Fitting an antibody to a cyclophilin-like domain

The surface covered by this antibody consisted of a short helix, neighbouring loops and a little strand, mixing small hydrophobic side chains with polar and charged ones. It belonged to a cyclophilin-like domain-containing protein from an unclassified Tessaracoccus. All structures and binding outcomes here were computed predictions, not measurements.

The target sequence: MTLRFLTAFALTAVAATVSACSTAGGSEMTLDLSLNTTPAMVAQLPDTLSFSDRMGTAQVAQLPDALNVAGDPMTNYEPGDVGYSPVERSLVVFLTAGAGEAAADLVKVGRVDSGLGDLSNCVLDCEVALVSTVTPTVS

The starting antibody Fv: VH: EVQLVESGGGLVQPGGSLRLSCAASGFTFSDHSMSWVRQAPGKGLEWVATIYGNKGVTYYLDSVKGRFTISRDSSKNTLYLQMNSLRAEDTAVYYCAPSANSPEDYWGQGTLVTVSS VL: DIQMTQSPSSLSASVGDRVTITCKASQNTDNPPAWYQQKPGKAPKTLIYLLGLLQTGVPSRFSGSGSGTDFTLTISSLQPEDFATYFCLQDYGESSTFGQGTKVEIK

Modelled complex:
């Protein structure tokens, strides 16, 4: 699967104009998804995720299948934190620090180990390859 | 329209083997986790095996581990269950379906496996 | 393995009744089970998939609740098409376990 990655944005309108970027070589990301997860959950992640911006606060990628994640709701977040939204069936990667409603429906599942910077320029449907994903050590 | 069609069931002696197939149309397996679920005549449902997502990680009911193998061929959009060393207690209708974590709700009609001497 | 104990095994009810079906897990899982409906001679149908999410096209009279080890499927006002057998399924990631089933019959 060819990973495509945004190399340029041209935003000319507030809400109606979206620029998709095409890349060669693609964007890659590594995740540590060891919080509130199992190896089986992480194994069902696709090889690529399609991220879109949420209000400049986070990057959101919907999953094809739900993760069976349980845990206390997030109360705050920092850049690189990864949450899971059951309602949206989505991974949420935070770009900023904050507290309150942006995290209200999320369970923290981990952090980005590398590749966060490439996500900060994404607007819509940015495909990112998951090169390496750290899972909880359970046997 | 989405359809899942199971096939390959039949009568087999204990210790024998069968391979079940589940052919999909209008539905692409590679995006989703898929399961085999069985139901003995007059009994409830029993989960048998799951193959997760495009990574192909598999899990099995303890009583079938080492005897059954779930697999898929994405080019044929077909899920398989290879059943070896069959026992009388494996007698059931076998269904394929997306796993419980999928938002998709498509089940096949089932295929009957009867293990009897 | 984790066991799912579903109760009652059967019940009789009238159209309009509130019906509750309980599943107990042998271990604390915190995750809500999925719920399925099966009519005689037919494949099962998903009512509620993981984390309490109602499947598309399923009427809002169906709801799931519970936590820890105790989970409930509720039908708030039983309809004629709801007479069927109901199963819970707990997904533990590396395995899944169905309850034994509850047959809902017309009174």
């Amino acid at each position: 699967m060819t990973l495509r990655f945004l190399t340029a944005f041209a935003l000319t309108a507030v809400a109606a104009t979206v620029s998709a970027c095409s890349t060669a070589g693609g964007s890659e990301m590594t995740l540590d998804l060891s919080l509130n997860t199992t190896p089986a959950m992480v194994a069902q992640l696709p090889d690529t995720l399609s991220f879109s911006d949420r209000m400049g606060t986070a990057q959101v990628a919907q999953l094809p299948d739900a993760l069976n994640v349980a845990g206390d709701p997030m109360t705050n977040y920092e850049p690189g934190d990864v949450g899971y939204s059951p309602v949206e069936r989505s991974l949420v990667v935070f770009l900023t620090a904050g507290a309150g409603e942006a995290a209200a429906d999320l369970v923290k599942v981990g952090r980005v180990d590398s590749g966060l910077g490439d996500l900060s320029n994404c607007v819509l449907d940015c495909e990112v390859a998951l090169v390496s994903t750290v899972t909880p050590t359970v046997s | 329209e989405v359809q899942l069609v199971e096939s390959g069931g039949g009568l087999v002696q204990p210790g024998g083997s069968l391979r079940l197939s589940c052919a999909a149309s209008g539905f692409t397996f590679s995006d989703h986790s898929m399961s085999w679920v069985r139901q003995a005549p007059g009994k409830g449902l029993e989960w048998v095996a799951t193959i997760y997502g495009n990574k192909g990680v598999t899990y099995y009911l303890d009583s079938v581990k080492g005897r059954f193998t779930i697999s898929r061929d994405s080019s044929k959009n077909t899920l398989y269950l290879q059943m070896n060393s069959l026992r009388a207690e494996d007698t059931a209708v076998y269904y394929c379906a997306p796993s419980a974590n999928s938002p998709e709700d498509y089940w096949g009609q089932g295929t009957l496996v009867t293990v009897s001497s | 393995d984790i066991q799912m104990t579903q109760s009652p095994s059967s019940l009789s009810a009238s159209v309009g009744d509130r019906v509750t079906i309980t599943c107990k897990a042998s271990q604390n899982t915190d995750n809500p089970p999925a719920w399925y409906q099966q009519k005689p001679g037919k494949a099962p149908k998903t009512l509620i998939y993981l984390l309490g999410l109602l499947q598309t096209g399923v009427p809002s009279r169906f709801s799931g609740s519970g936590s820890g080890t105790d989970f409930t499927l509720t039908i708030s006002s039983l309809q004629p098409e709801d007479f069927a057998t109901y199963f819970c399924l707990q997904d533990y990631g590396e395995s899944s376990t169905f309850g034994q089933g509850t047959k809902v019959e017309i009174k």

Binder residues carry H: or L: for the heavy or light chain, and target residues have no prefix. Numbering is sequential along each chain.

The first design changed N to D at position H:54, S to G at H:102 and L to Y at L:53. Originally, these residues lay against P46, hydrogen-bonded to D65 and grazed P86, respectively. In the model, the substitutions appeared to leave the antibody far worse at binding. No reliable pose emerged. Losing the hydroxyl that bonded to D65, or placing an acid near D47, may have contributed.

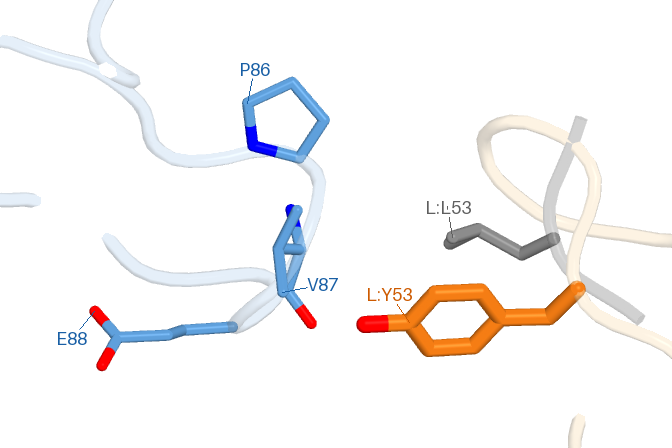
L to Y at L:53, overlaid on the earlier pose near P86, V87 and E88, with the old side chain gray, the new orange and target residues blue. Each close-up shows one of several predicted models, with close polar atoms joined by dashes; a bond that most other predictions lack is treated as absent in the text.

The second design changed V to L at position H:57 and N to K at L:31. The valine had touched A43, while the asparagine had rested on N68 and bonded to its backbone. One would have expected this variant to bind more tightly than the start, and it became the working design. H:L57 spanned P39, A40 and A43, and L:K31 kept the N68 contacts while adding A70. Elsewhere, H:D31 met P64. The longer side chains probably covered more surface, though neither could be credited alone.

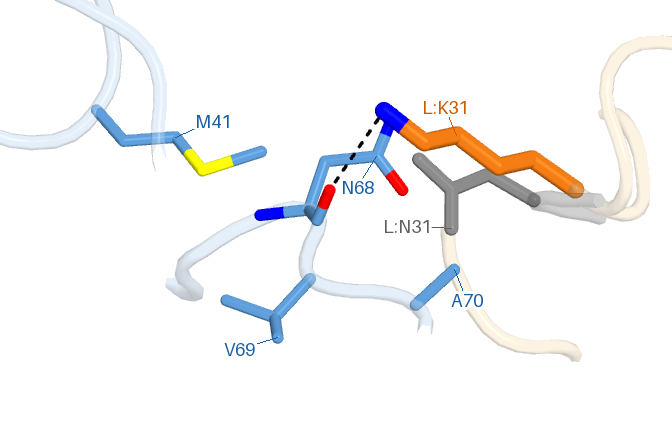
N to K at L:31, beside N68, V69 and A70.

Next came P to Y at position H:103, which lay against R89, and K to R at L:31, which touched N68 and A70. Predicted binding came out much weaker than for the working design. Both new residues kept the same partners, so the contacts did not explain the drop. Perhaps proline's rigid ring had helped shape its loop.

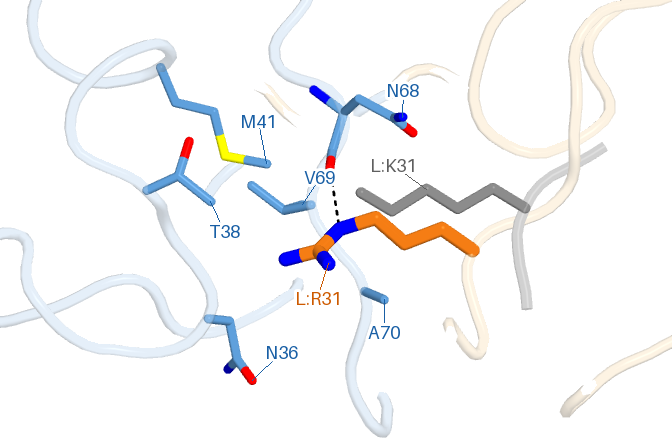
K to R at L:31, with M41, N68 and A70 nearby.

The fourth design changed N to F at position H:54, which only brushed A43 and D47, and S to T at H:102, a hydrogen-bond partner of D65. The variant was predicted to perform far worse than the working design, and could not be placed with confidence. A bulky nonpolar ring near acidic D47 was a plausible liability, but its effect was not isolated.

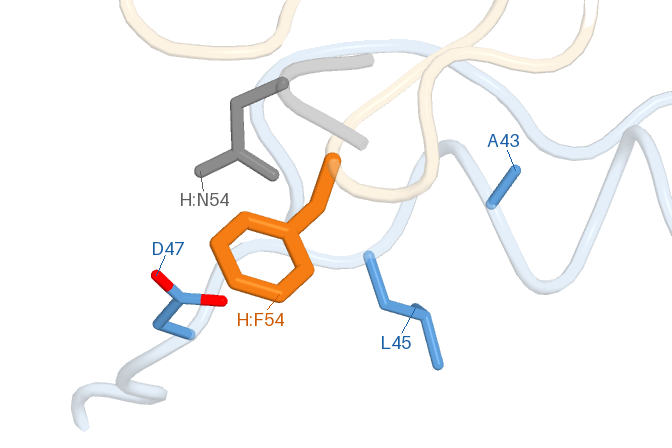
N to F at H:54, overlaid on the earlier pose near A43, L45 and D47.

The fifth design changed N to Y at position H:101 and L to R at L:53. The asparagine had hydrogen-bonded to Q44 and, backbone to backbone, to A66; the leucine had scarcely reached P86. In the model, this pair appeared to make a poorer binder than the working design. H:Y101 kept the backbone bond and leaned on N68 but lost the Q44 bond, while L:R53 reached V87. Tyrosine was probably too long to offer Q44 a polar group.

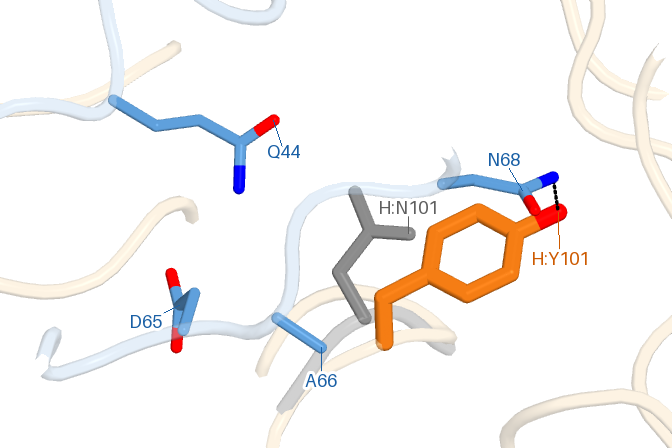
N to Y at H:101, among Q44, D65, A66 and N68.

Then came Y to V at position H:52, whose ring covered A40 and Q44, and P to Q at H:103, beside R89. One would have expected much weaker binding than with the working design. There was no dependable pose to inspect. Valine may have been too small to cover the helix, and removing proline may again have disturbed the loop.

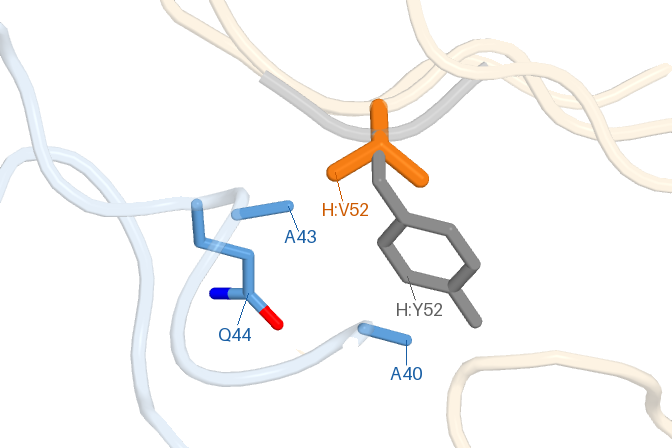
Y to V at H:52, beside A40, A43 and Q44.

The seventh design changed S to T at position H:102, D to G at H:105 and L to Q at L:50. The serine had bonded to D65, the aspartate had no lasting target contact, and the leucine had rested on N68. Computed binding came out about equal to that of the working design, which stayed in place. H:T102 kept the D65 bond, presumably because threonine also has a hydroxyl. L:Q50 still touched N68, although L:K31 and L:D91 lost their hydrogen bonds to it.

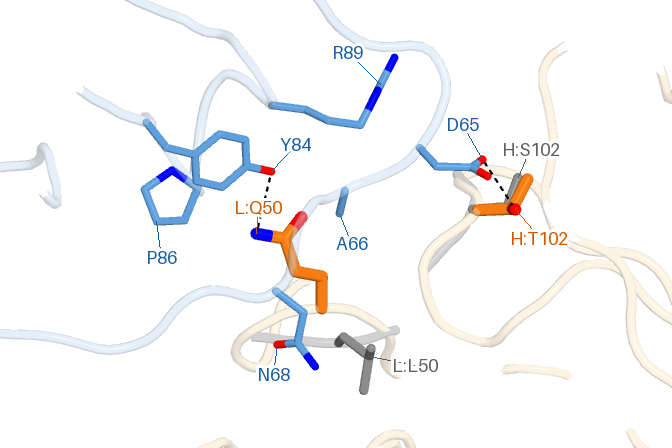
L to Q at L:50 and S to T at H:102, near D65, A66 and N68.

The eighth design changed S to Y at position H:33, whose backbone bonded to D65, and Y to W at L:49, a framework position just within reach of R89. In the prediction, it performed far worse than the working design. No convincing pose formed. Both substitutions added bulk, and crowding around D65 seemed a reasonable guess.

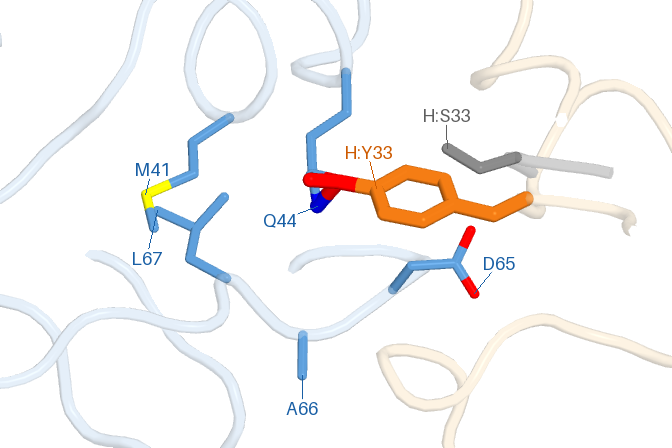
S to Y at H:33, near Q44, D65 and A66.

The ninth design changed N to R at position H:54, which skimmed A43 and D47, and L to R at H:57, which covered P39, A40 and A43. In the model, the arginines appeared to leave the antibody much worse at binding than the working design. Its placement was uncertain, but a charged group would probably have suited that nonpolar stretch of helix poorly.

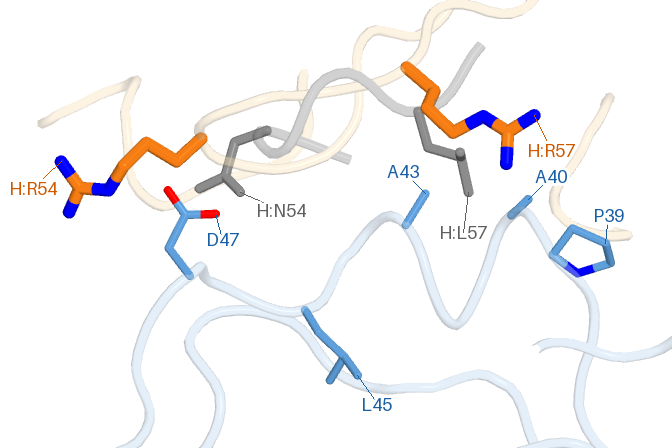
L to R at H:57 and N to R at H:54, near P39, A40, A43 and D47.

The tenth design paired S to K at position H:33, with its backbone bond to D65, and L to N at L:51, which sat against P86. One would have expected it to bind far more weakly than the working design. Without a trustworthy pose, the reasons stayed tentative. Lysine, like tyrosine, may have been too large at H:33 despite the nearby acid, and asparagine offered P86 less hydrophobic surface.

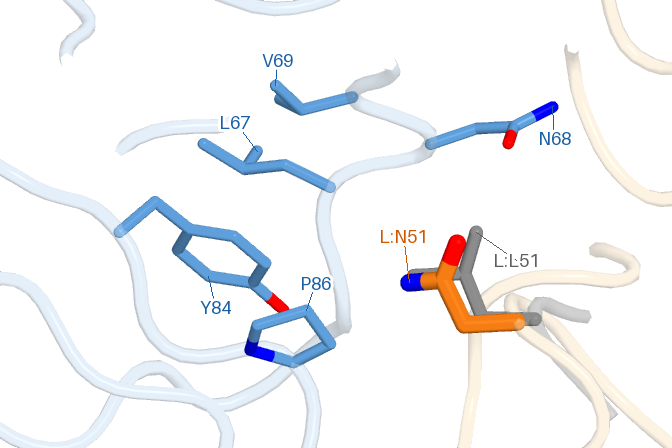
L to N at L:51, near N68, Y84 and P86.

Next were T to A at position H:58 and Y to S at L:92, where neither old residue had consistently touched the target. Predicted binding came out stronger than for the working design, and both substitutions were carried forward. The new residues made no steady contact either, but neighbouring L:D91 gained a hydrogen bond to N68. The benefit was presumably indirect, perhaps through how the loops settled.

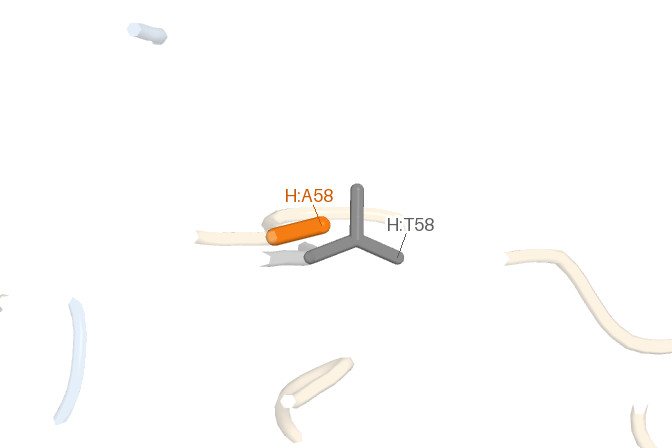
T to A at H:58, with no target residue close enough to draw.

The twelfth design changed N to F at position H:54, which by now hydrogen-bonded to D47, and L to Q at L:50, against N68. It was predicted to perform worse than the working design. H:F54 moved onto P46, and H:K55 traded its salt bridge with D47 for contact with A43. L:Q50 touched A66 and N68 and bonded to the N68 backbone, while L:K31 lost its own bond there and its contact with A70. Since L:Q50 had been tolerated earlier, abandoning D47 seemed the likelier cause.

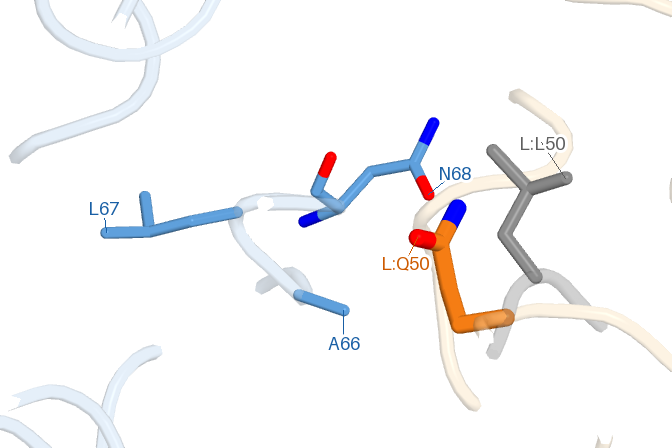
L to Q at L:50, beside A66, L67 and N68.

The thirteenth design restored two starting residues, with L to V at position H:57 and K to N at L:31. The leucine had spanned P39, A40 and A43, and the lysine N68 and A70. In the model, the reversal appeared to weaken binding relative to the working design. H:V57 reached only A43, and L:N31 bonded to N68 but missed A70. H:N101 also stopped pressing against Q44, and L:D91 lost a bond to N68. This again suggested that the longer pair's reach mattered.

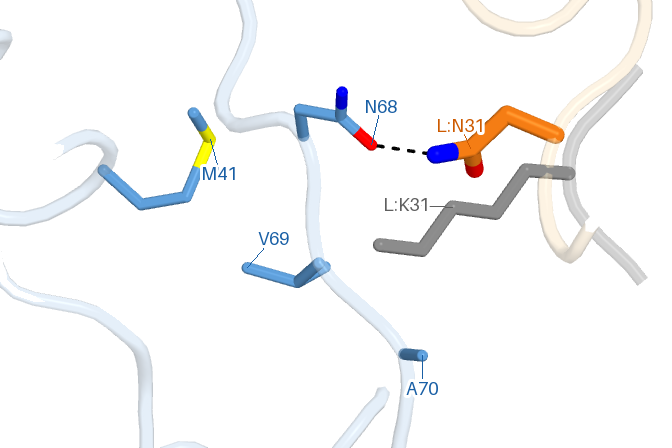
K to N at L:31, beside N68, V69 and A70.

The fourteenth design changed N to T at position H:101, which bonded to Q44 and A66, and L to D at L:53, on the fringe of P86. One would have expected it to bind about as tightly as the working design, which was retained. H:T101 preserved both hydrogen bonds while shifting its packing from Q44 to A66, and L:D53 had no stable contact. A compact polar residue apparently sufficed at H:101.

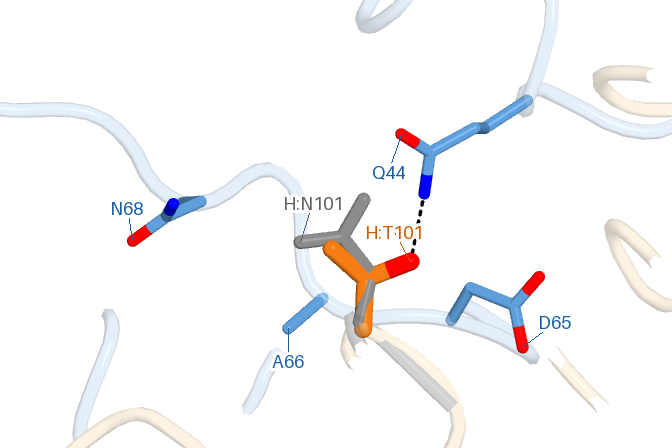
N to T at H:101, among Q44, D65, A66 and N68.

The fifteenth design changed S to T at position H:102, L to Q at L:50 and L to I at L:53. The old residues had bonded to D65, rested on N68 and grazed P86, respectively. This variant was predicted to outperform the working design, and replaced it. H:T102 held D65, L:Q50 covered A66 and N68, and L:I53 remained marginal. H:S33 gained a bond to D65, while L:D91 lost one to N68. A closer fit around D65 and A66 may have helped. However, H:T102 and L:Q50 had brought no gain in the seventh design, so the accompanying residues seemed to matter.

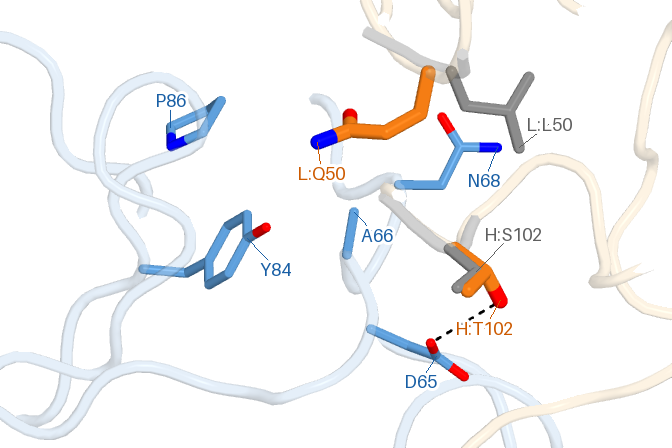
L to Q at L:50 and S to T at H:102, near D65, A66, N68 and P86.

That design was the best overall, with predicted binding far stronger than at the start. It carried H:L57, H:A58, H:T102, L:K31, L:Q50, L:I53 and L:S92.

Its sequence: VH: EVQLVESGGGLVQPGGSLRLSCAASGFTFSDHSMSWVRQAPGKGLEWVATIYGNKGLAYYLDSVKGRFTISRDSSKNTLYLQMNSLRAEDTAVYYCAPSANTPEDYWGQGTLVTVSS VL: DIQMTQSPSSLSASVGDRVTITCKASQNTDKPPAWYQQKPGKAPKTLIYQLGILQTGVPSRFSGSGSGTDFTLTISSLQPEDFATYFCLQDSGESSTFGQGTKVEIK

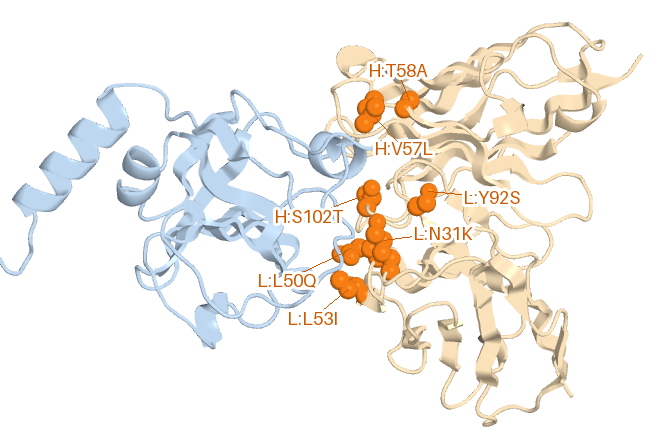
The final complex, with the target pale blue, the binder pale orange and side chains that differ from the start as orange spheres.

So what did this target want? The predictions favored compact polar partners around D65, Q44 and A66: H:H32, H:S33, serine or threonine at H:102, and asparagine or threonine at H:101. On the helix, they favored aromatic H:Y52 and hydrophobic H:L57, and at D47 a salt bridge from H:K55, with asparagine beside it at H:54. Completing the interface, L:K31 reached A70, L:Y49 met A66, glutamine or leucine at L:50 covered N68, L:L51 lay on P86 and H:P103 on R89.

The predictions disfavored designs with bulk at H:33, a small residue at H:52, phenylalanine or a charge at H:54, arginine at H:57, tyrosine at H:101, glycine at H:102 or loss of proline at H:103. Each of those substitutions came with others, so each warning remained an inference.